The site in question on RsfB, an anti-sigma-F factor antagonist from Amycolatopsis, poses a mixed chemical problem. It offers a strand lined with small and greasy side chains, a neighbouring helix carrying both positive and negative charges, and a tail rich in proline and tryptophan. A 93-residue minibinder has to accommodate all of these at once.

Target sequence: MHSNAPPLSLTVVCPLGRPVTTLTRTAKSTVVSLAGDLDAADVRRLRRIVSGELGLRPPALLVDLTDVPFCSARVLKFLAEQADDARAVGVRFAVVAQQRAVLRPLALLGLDRVLPVVGSLDEAVLNARTRRRTAQPIAPPPWLKRTRPLWTNPP

Starting binder: MEKITKAVFKVPYEAALRILDRFGTEEEKKKGILPLLVKTPAGHWLLFSFVFKNKSVYVYVIGPNADEREEEIKEALRQILGDKNAKIEYIKQ

A model of the two together, with the target as the first chain:
Amino acid sequence: MHSNAPPLSLTVVCPLGRPVTTLTRTAKSTVVSLAGDLDAADVRRLRRIVSGELGLRPPALLVDLTDVPFCSARVLKFLAEQADDARAVGVRFAVVAQQRAVLRPLALLGLDRVLPVVGSLDEAVLNARTRRRTAQPIAPPPWLKRTRPLWTNPP
Amino acid sequence: MEKITKAVFKVPYEAALRILDRFGTEEEKKKGILPLLVKTPAGHWLLFSFVFKNKSVYVYVIGPNADEREEEIKEALRQILGDKNAKIEYIKQ
Repeated sequence: MHSNAPPLSLTVVCPLGRPVTTLTRTAKSTVVSLAGDLDAADVRRLRRIVSGELGLRPPALLVDLTDVPFCSARVLKFLAEQADDARAVGVRFAVVAQQRAVLRPLALLGLDRVLPVVGSLDEAVLNARTRRRTAQPIAPPPWLKRTRPLWTNPP
Repeated sequence: MEKITKAVFKVPYEAALRILDRFGTEEEKKKGILPLLVKTPAGHWLLFSFVFKNKSVYVYVIGPNADEREEEIKEALRQILGDKNAKIEYIKQ
């Protein structure tokens, strides 16, 4: 049997820390979804996540900012740096955003030439699984609260 | 009938350490315990708790019927670790 990629999606939710981060990997793309305000203090954590996923050389790496109401110039510059790194290793890279809080600073900083932006995951040609309707934070399963002692103090 | 159960796996240390570095907060790195809520490729939500101790890493997988999902969990772990060939050992309880 041969296989060069997993055929199904995997979603990882990091329930600690802000901004909320959801990672979805499929055979065609990796999507990092963020929610909440993004400022310079977030760059270290975002670098670990985004650069780590870029290192896995997915066919495409998408950063979904749809639910980000504010994004600082430092974060946008970081994302532009990641776009350059992705190009250098042959990984398609784009940001998903429609909101003025992202688009206006990109234009003002002159980053719109180097940071690809698409309006939705459906518009991202590489996302074959386009049935994501919203970028809402994922509600945890009801049983998760009842297992908190186990996952914070495993035997 | 679905019950919340536990399954325990041993995973490669260096690969898991990269996951702790990537996803862990400073507190989680200090404690050596990284909980991840994961929707597996088969569509089930399970809690994967990576526990780092003595250069070994055990993953406690908690959720509905987790003890019945060995192969599903192994596949998800390989995807999390980014290594389809990762050697993953199910620890019988």

Every structure and outcome here is computed, so my verdicts reflect predicted interface quality rather than measured affinity. Each mutant is built on, and compared with, the best design so far, which I call the template. Target residues are always marked as such, and all others belong to the binder.

## Mutant 1: L36K

L36, on the binder's second strand, rests against target V12. With the starting template as the baseline, L36K sharply lowers predicted affinity. The mutant finds no reliable binding position, so there are no new contacts to read. My inference is that lysine's charge is costly to bury against valine.

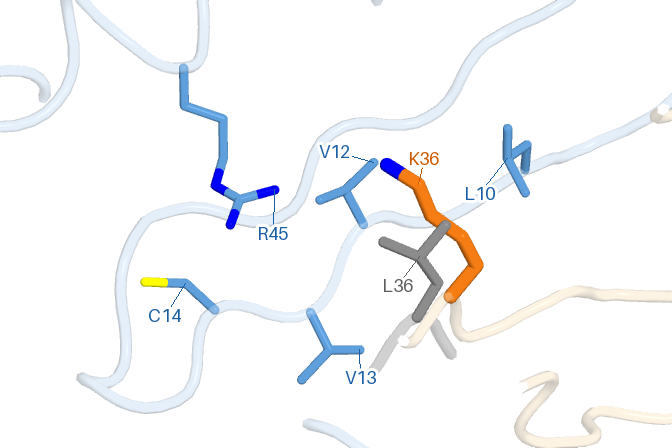
L36K near target L10, V12 and C14, with the old side chain gray, the new one orange and target residues blue. Dashes in these pictures mark polar contacts in a single prediction; the description keeps to bonds found in a majority of the models.

## Mutant 2: S49N

S49, on the third strand, only grazes target W151 and P154. The modelled interaction benefits greatly from S49N. Asparagine lies against target W151 and hydrogen-bonds to its backbone, probably because the amide reaches farther than serine's hydroxyl. Elsewhere, P35 picks up target L16 and L36 picks up target C14, while K6 and Y60 release the tip of the target's tail. S49N joins the template.

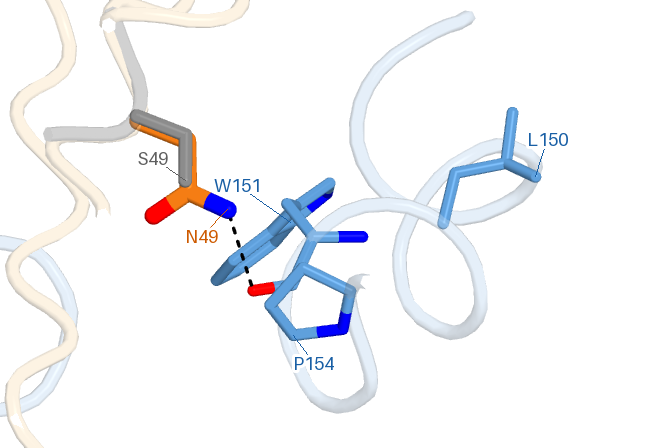
S49N with target L150, W151 and P154.

## Mutant 3: R22M

R22, on the first helix, lies across target I49 and G52 and forms a salt bridge with target E53, although it is also near the positive target R25. The predicted outcome of R22M is a large loss of engagement. Methionine touches target G52 and E53 without any polar bond, and F23 and L36 both lose target C14. Leaving the glutamate without this partner likely outweighs any relief from charge repulsion.

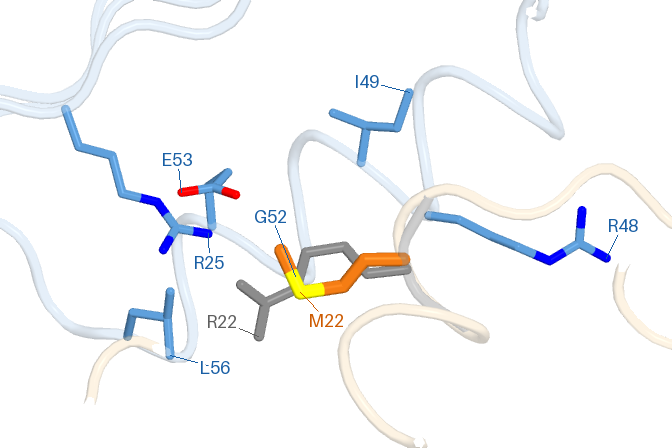
R22M among target R25, I49, G52 and E53.

## Mutant 4: T25Y+P35I+P64V

Loop residue T25 skims target L16 and G17, P35 on the second strand contacts target L16 and W151, and P64 on the fourth leans on target W143. The way I see it, this combination is a major loss for predicted binding. Y25 gains a hydrogen bond to target R45, but I35 keeps only target W151, and V64 hardly reaches target W143. Replacing the prolines may disturb the local shape, though no single substitution can be blamed.

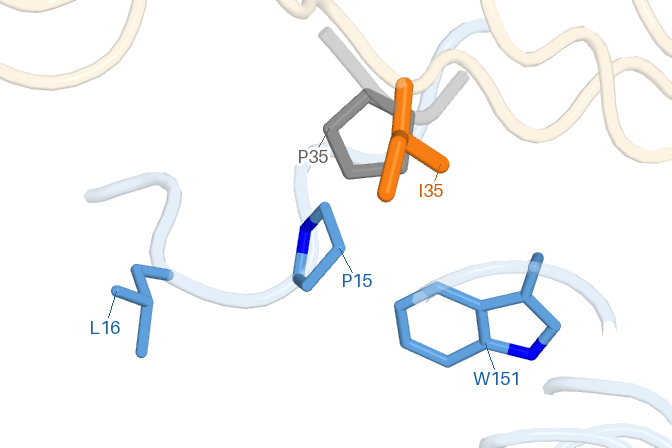
The P35I substitution beside target P15, L16 and W151.

## Mutant 5: P41A

P41 sits in the loop after the second strand, in faint contact with target L8, S9 and L10. When P41A is introduced, the complex is predicted to be much weaker. No dependable arrangement emerges, and such light contacts don't explain why. Perhaps alanine gives up proline's restraint on the loop and supplies nothing in return.

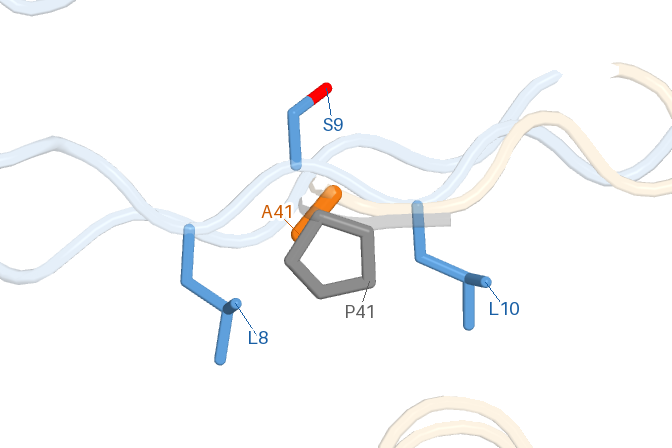
P41A next to target L8, S9 and L10.

## Mutant 6: Q93R

Q93, the binder's C-terminal residue, has no persistent contact with the target. Relative to the template, Q93R lowers predicted affinity. Arginine makes no lasting contact either, so the interface offers no explanation, and the template keeps its glutamine.

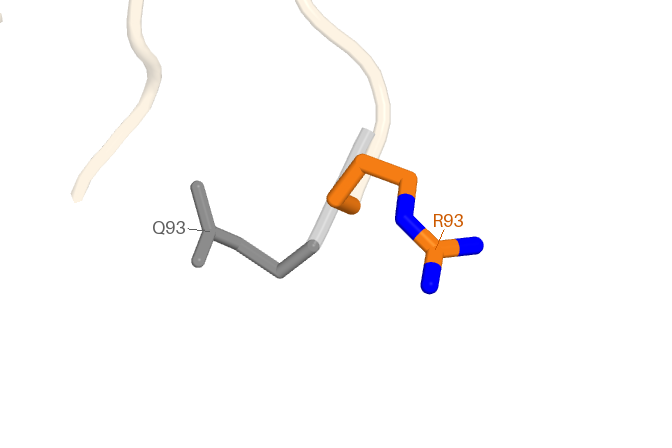
Q93R, with no target residue near enough to draw.

## Mutant 7: G82A

G82, in the loop after the third helix, has no regular partner on the target. The computed interaction benefits from G82A. The added methyl group meets target L56, and nearby I80 settles against target L10. A little extra hydrophobic burial, perhaps with a less flexible loop, would account for the gain. G82A is carried forward with S49N.

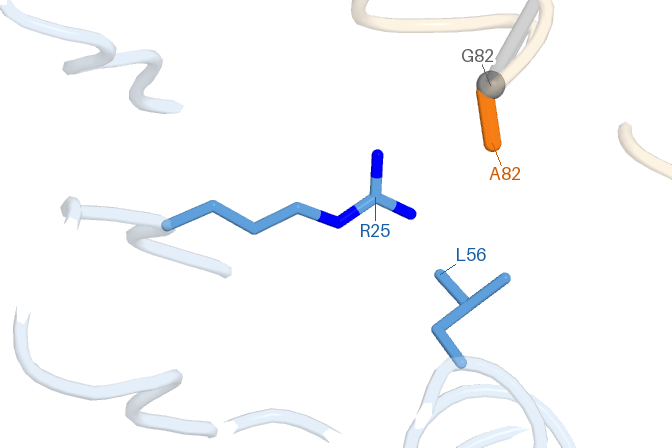
G82A with target R25 and L56.

## Mutant 8: L37R

L37, on the second strand, pairs its backbone with target V13 while its side chain nestles against target P141 and L144. For engagement of the target, L37R is a large predicted loss. The backbone hydrogen bond survives, but the side-chain contacts vanish, and I4 loses target W143. Arginine seems a poor match for this nonpolar patch, and strand pairing alone apparently cannot compensate.

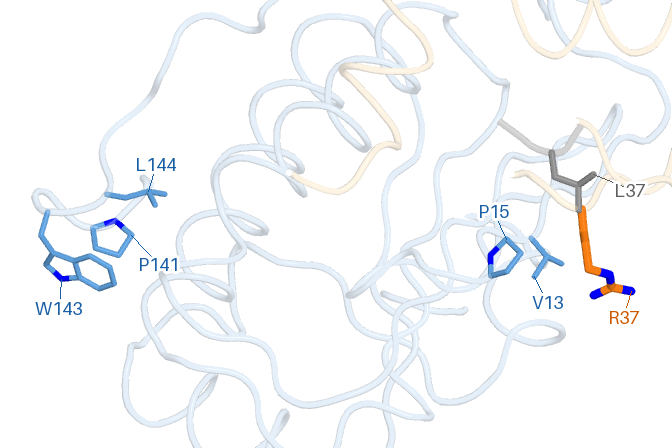
L37R near target V13, P141 and L144.

## Mutant 9: L36H

In the current template, L36 covers target V12 and C14. I read L36H as a severe loss for modelled binding. The binder can no longer be placed with confidence. Histidine is mostly neutral, so taken together with lysine, it suggests that this spot favors leucine's greasy character and shape, beyond simply disliking charge.

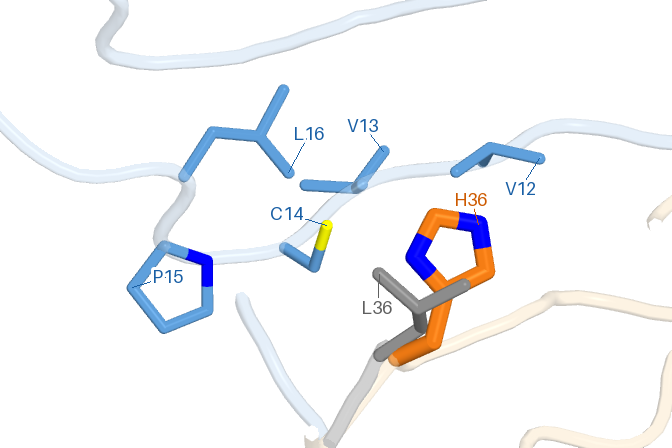
L36H alongside target V12, V13 and C14.

## Mutant 10: F23S+K29R+N49L

F23, on the first helix, fits against target C14, L23 and I49. K29, on the second, sits near the like-charged target R48, and N49 bonds to the backbone of target W151. With all three substitutions, the predicted complex is far weaker and has no trustworthy geometry. Serine removes aromatic bulk, leucine cannot make asparagine's side-chain hydrogen bond, and arginine retains the positive charge. Any of them could contribute.

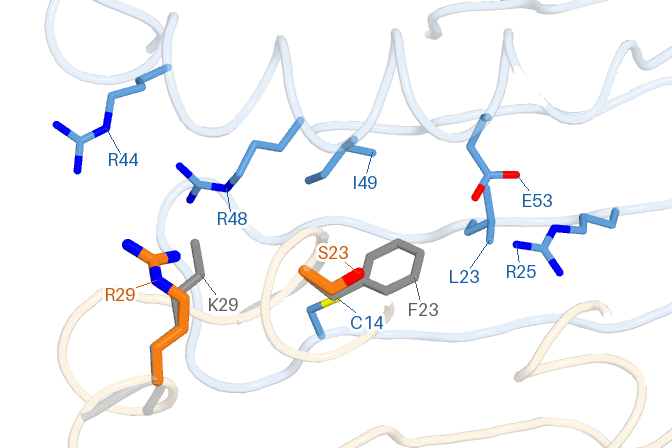
F23S and K29R, laid onto the earlier design's pose, with target C14, L23, R48 and I49.

## Mutant 11: R22T

R22 still spans target I49 and G52 to pair with target E53. Against the template, R22T greatly lowers expected affinity. No convincing bound structure results. Threonine is polar, but it is probably too short to reach the glutamate, and its beta branch is generally unfavorable in a helix.

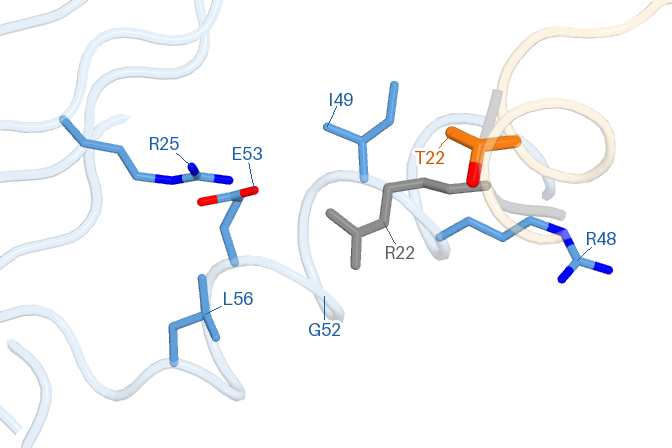
R22T facing target I49, G52 and E53.

## Mutant 12: W45A

W45, on the third strand, touches target T11 and V13 in the strand and target I138 and P141 toward the tail. The predicted interaction suffers badly with W45A. The binder's placement becomes uncertain, presumably because a methyl group cannot fill the space where the indole ring bridges these parts of the target.

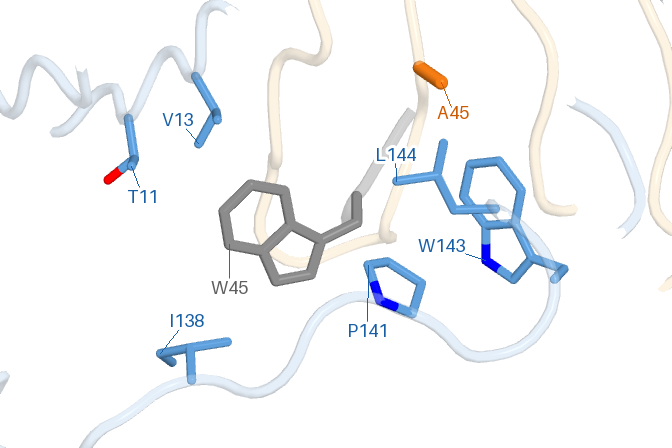
W45A, overlaid on the earlier design's pose, with target T11, V13, I138 and P141.

## Mutant 13: I80L

I80, on the third helix, contacts target L10. The computed outcome of I80L is an improvement in engagement. Leucine keeps that contact, and its backbone hydrogen-bonds to target R25. Around it, V38 meets target L10, P41 meets target S9, and Q79 bonds to the backbone of target P7. Moving the side-chain branch outward may let the helix seat better. I80L enters the template.

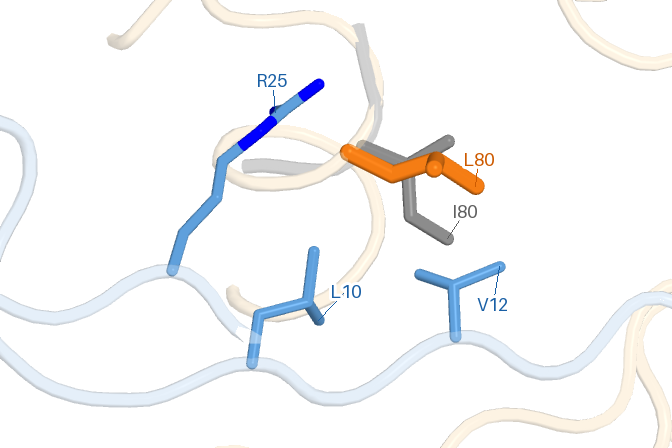
I80L with target L10, V12 and R25.

## Mutant 14: R22M+G24E+Q79N

R22 now bonds to the backbone of target G52 as well as pairing with target E53, while loop residue G24 has no steady partner. Q79, on the third helix, touches target L10 and hydrogen-bonds to target P7 and R25. To my eye, this set is a heavy loss for predicted binding. M22 retains only target I49, E24 just brushes target R45, and the shorter N79 drops the bond to target P7. Since R22M is damaging alone, it is a plausible contributor, but the others are not cleared.

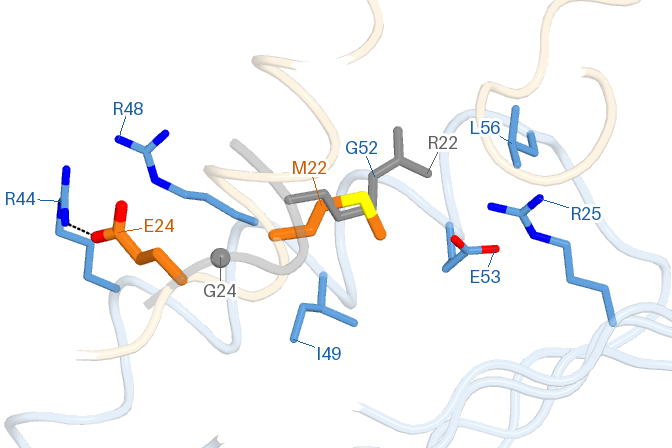
R22M and G24E near target R44, R48, I49 and E53.

## Mutant 15: E28T+P41S+L46Y

E28, on the second helix, is at the edge of target L16, P41 rests on target S9, and L46, on the third strand, scarcely meets target W143. When these substitutions are introduced, the modelled complex is tighter. T28 and Y46 remain marginal, but S41 hydrogen-bonds to the backbone of target S9 through both its own backbone and its hydroxyl. G24 also bonds to target R45 and E75 reaches target L8, though some hydrophobic contacts elsewhere lapse. Longer strand pairing is an attractive explanation, but P41S is not tested alone. All three go into the template.

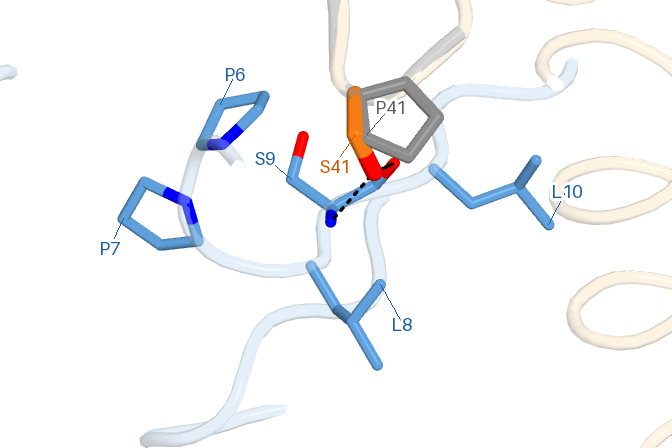
The P41S substitution along target P6 through L10.

## Mutant 16: R22M

In the updated template, R22 retains its salt bridge to target E53 and its hydrogen bond to target G52. The predicted interaction suffers with R22M, though less dramatically than before. Methionine makes only glancing contact with target R48, I49 and E53. New contacts from T25 to target L16 and V38 to target V12 apparently fail to offset the missing polar bonds.

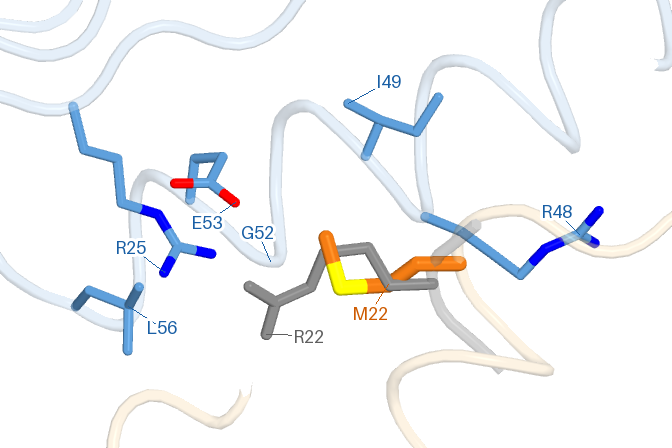
R22M beside target R48, I49, G52 and E53.

## Mutant 17: G63K

G63, on the fourth strand, lies just within reach of target W143. The outcome of G63K is essentially no change in predicted engagement. Lysine is equally peripheral, and contacts elsewhere come and go: F23 regains target I49, for example, while V38 loses target L10. The position seems to have room for a side chain without rewarding this one, so the template stays as it is.

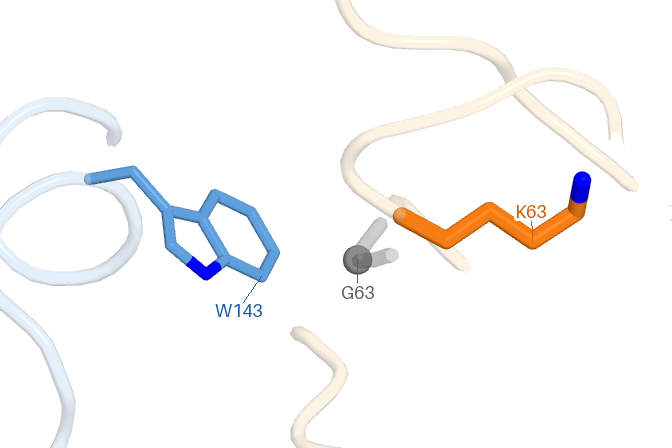
G63K with target W143.

## Mutant 18: R22Q

R22 covers target I49 and G52, with its charge close to both target E53 and R25. The way I see it, R22Q is a non-event for predicted binding. Glutamine covers the same residues and hydrogen-bonds to target E53 and the backbone of target I49, giving up the salt bridge along with the repulsion. Set beside methionine and threonine, this suggests that reach combined with hydrogen bonding matters more than formal charge. The template keeps R22.

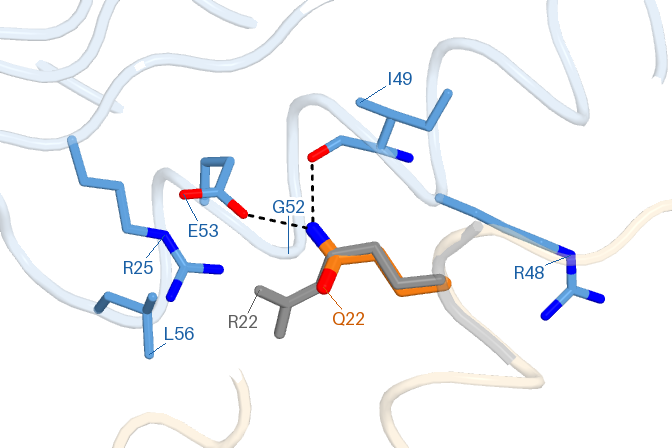
R22Q among target R25, I49, G52 and E53.

## What the predictions favor

The best design of the series is E28T+P41S+L46Y+S49N+I80L+G82A. It ranks far above the start, and its interface is predicted with confidence.

Its sequence: MEKITKAVFKVPYEAALRILDRFGTEETKKKGILPLLVKTSAGHWYLFNFVFKNKSVYVYVIGPNADEREEEIKEALRQLLADKNAKIEYIKQ

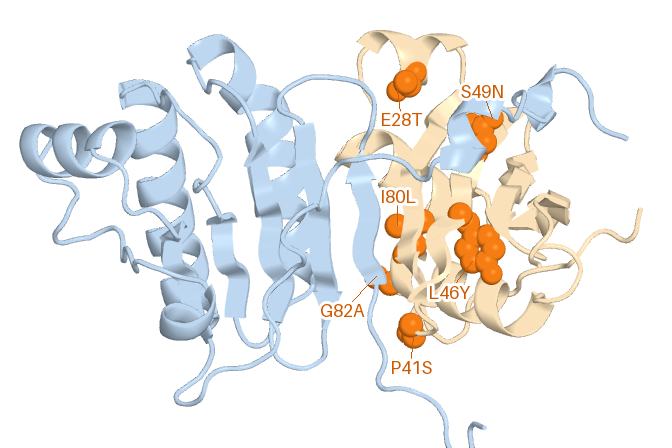
The whole final complex, with the target pale blue, the binder pale orange and side chains that differ from the start as orange spheres.

The predictions favor a binder that pairs backbone to backbone with the target, here through L37, K39 and S41 against target V13, T11 and S9, and surrounds that seam with nonpolar side chains. Leucine suits position 36, over target V12 and C14, and position 37, against target V13 and L144. Position 45 favors the bulk of tryptophan. F23 probably belongs in this group, although it is only changed in combination.

Polar groups are favored where they can reach a partner. Position 22 calls for a long hydrogen-bond donor, arginine or glutamine, facing target E53. Asparagine is strongly preferred to serine at 49, although its bond to target W151 is not evident in the final model, so the reason remains uncertain. At the rim, leucine at 80 and alanine at 82 improve the computed fit near target L10 and L56, while serine at 41 is supported only together with T28 and Y46.

The predictions argue against charged or polar residues in the greasy patch at 36 and 37, against alanine at 41 or 45, and against a side chain at 22 that is either short or unable to donate a hydrogen bond.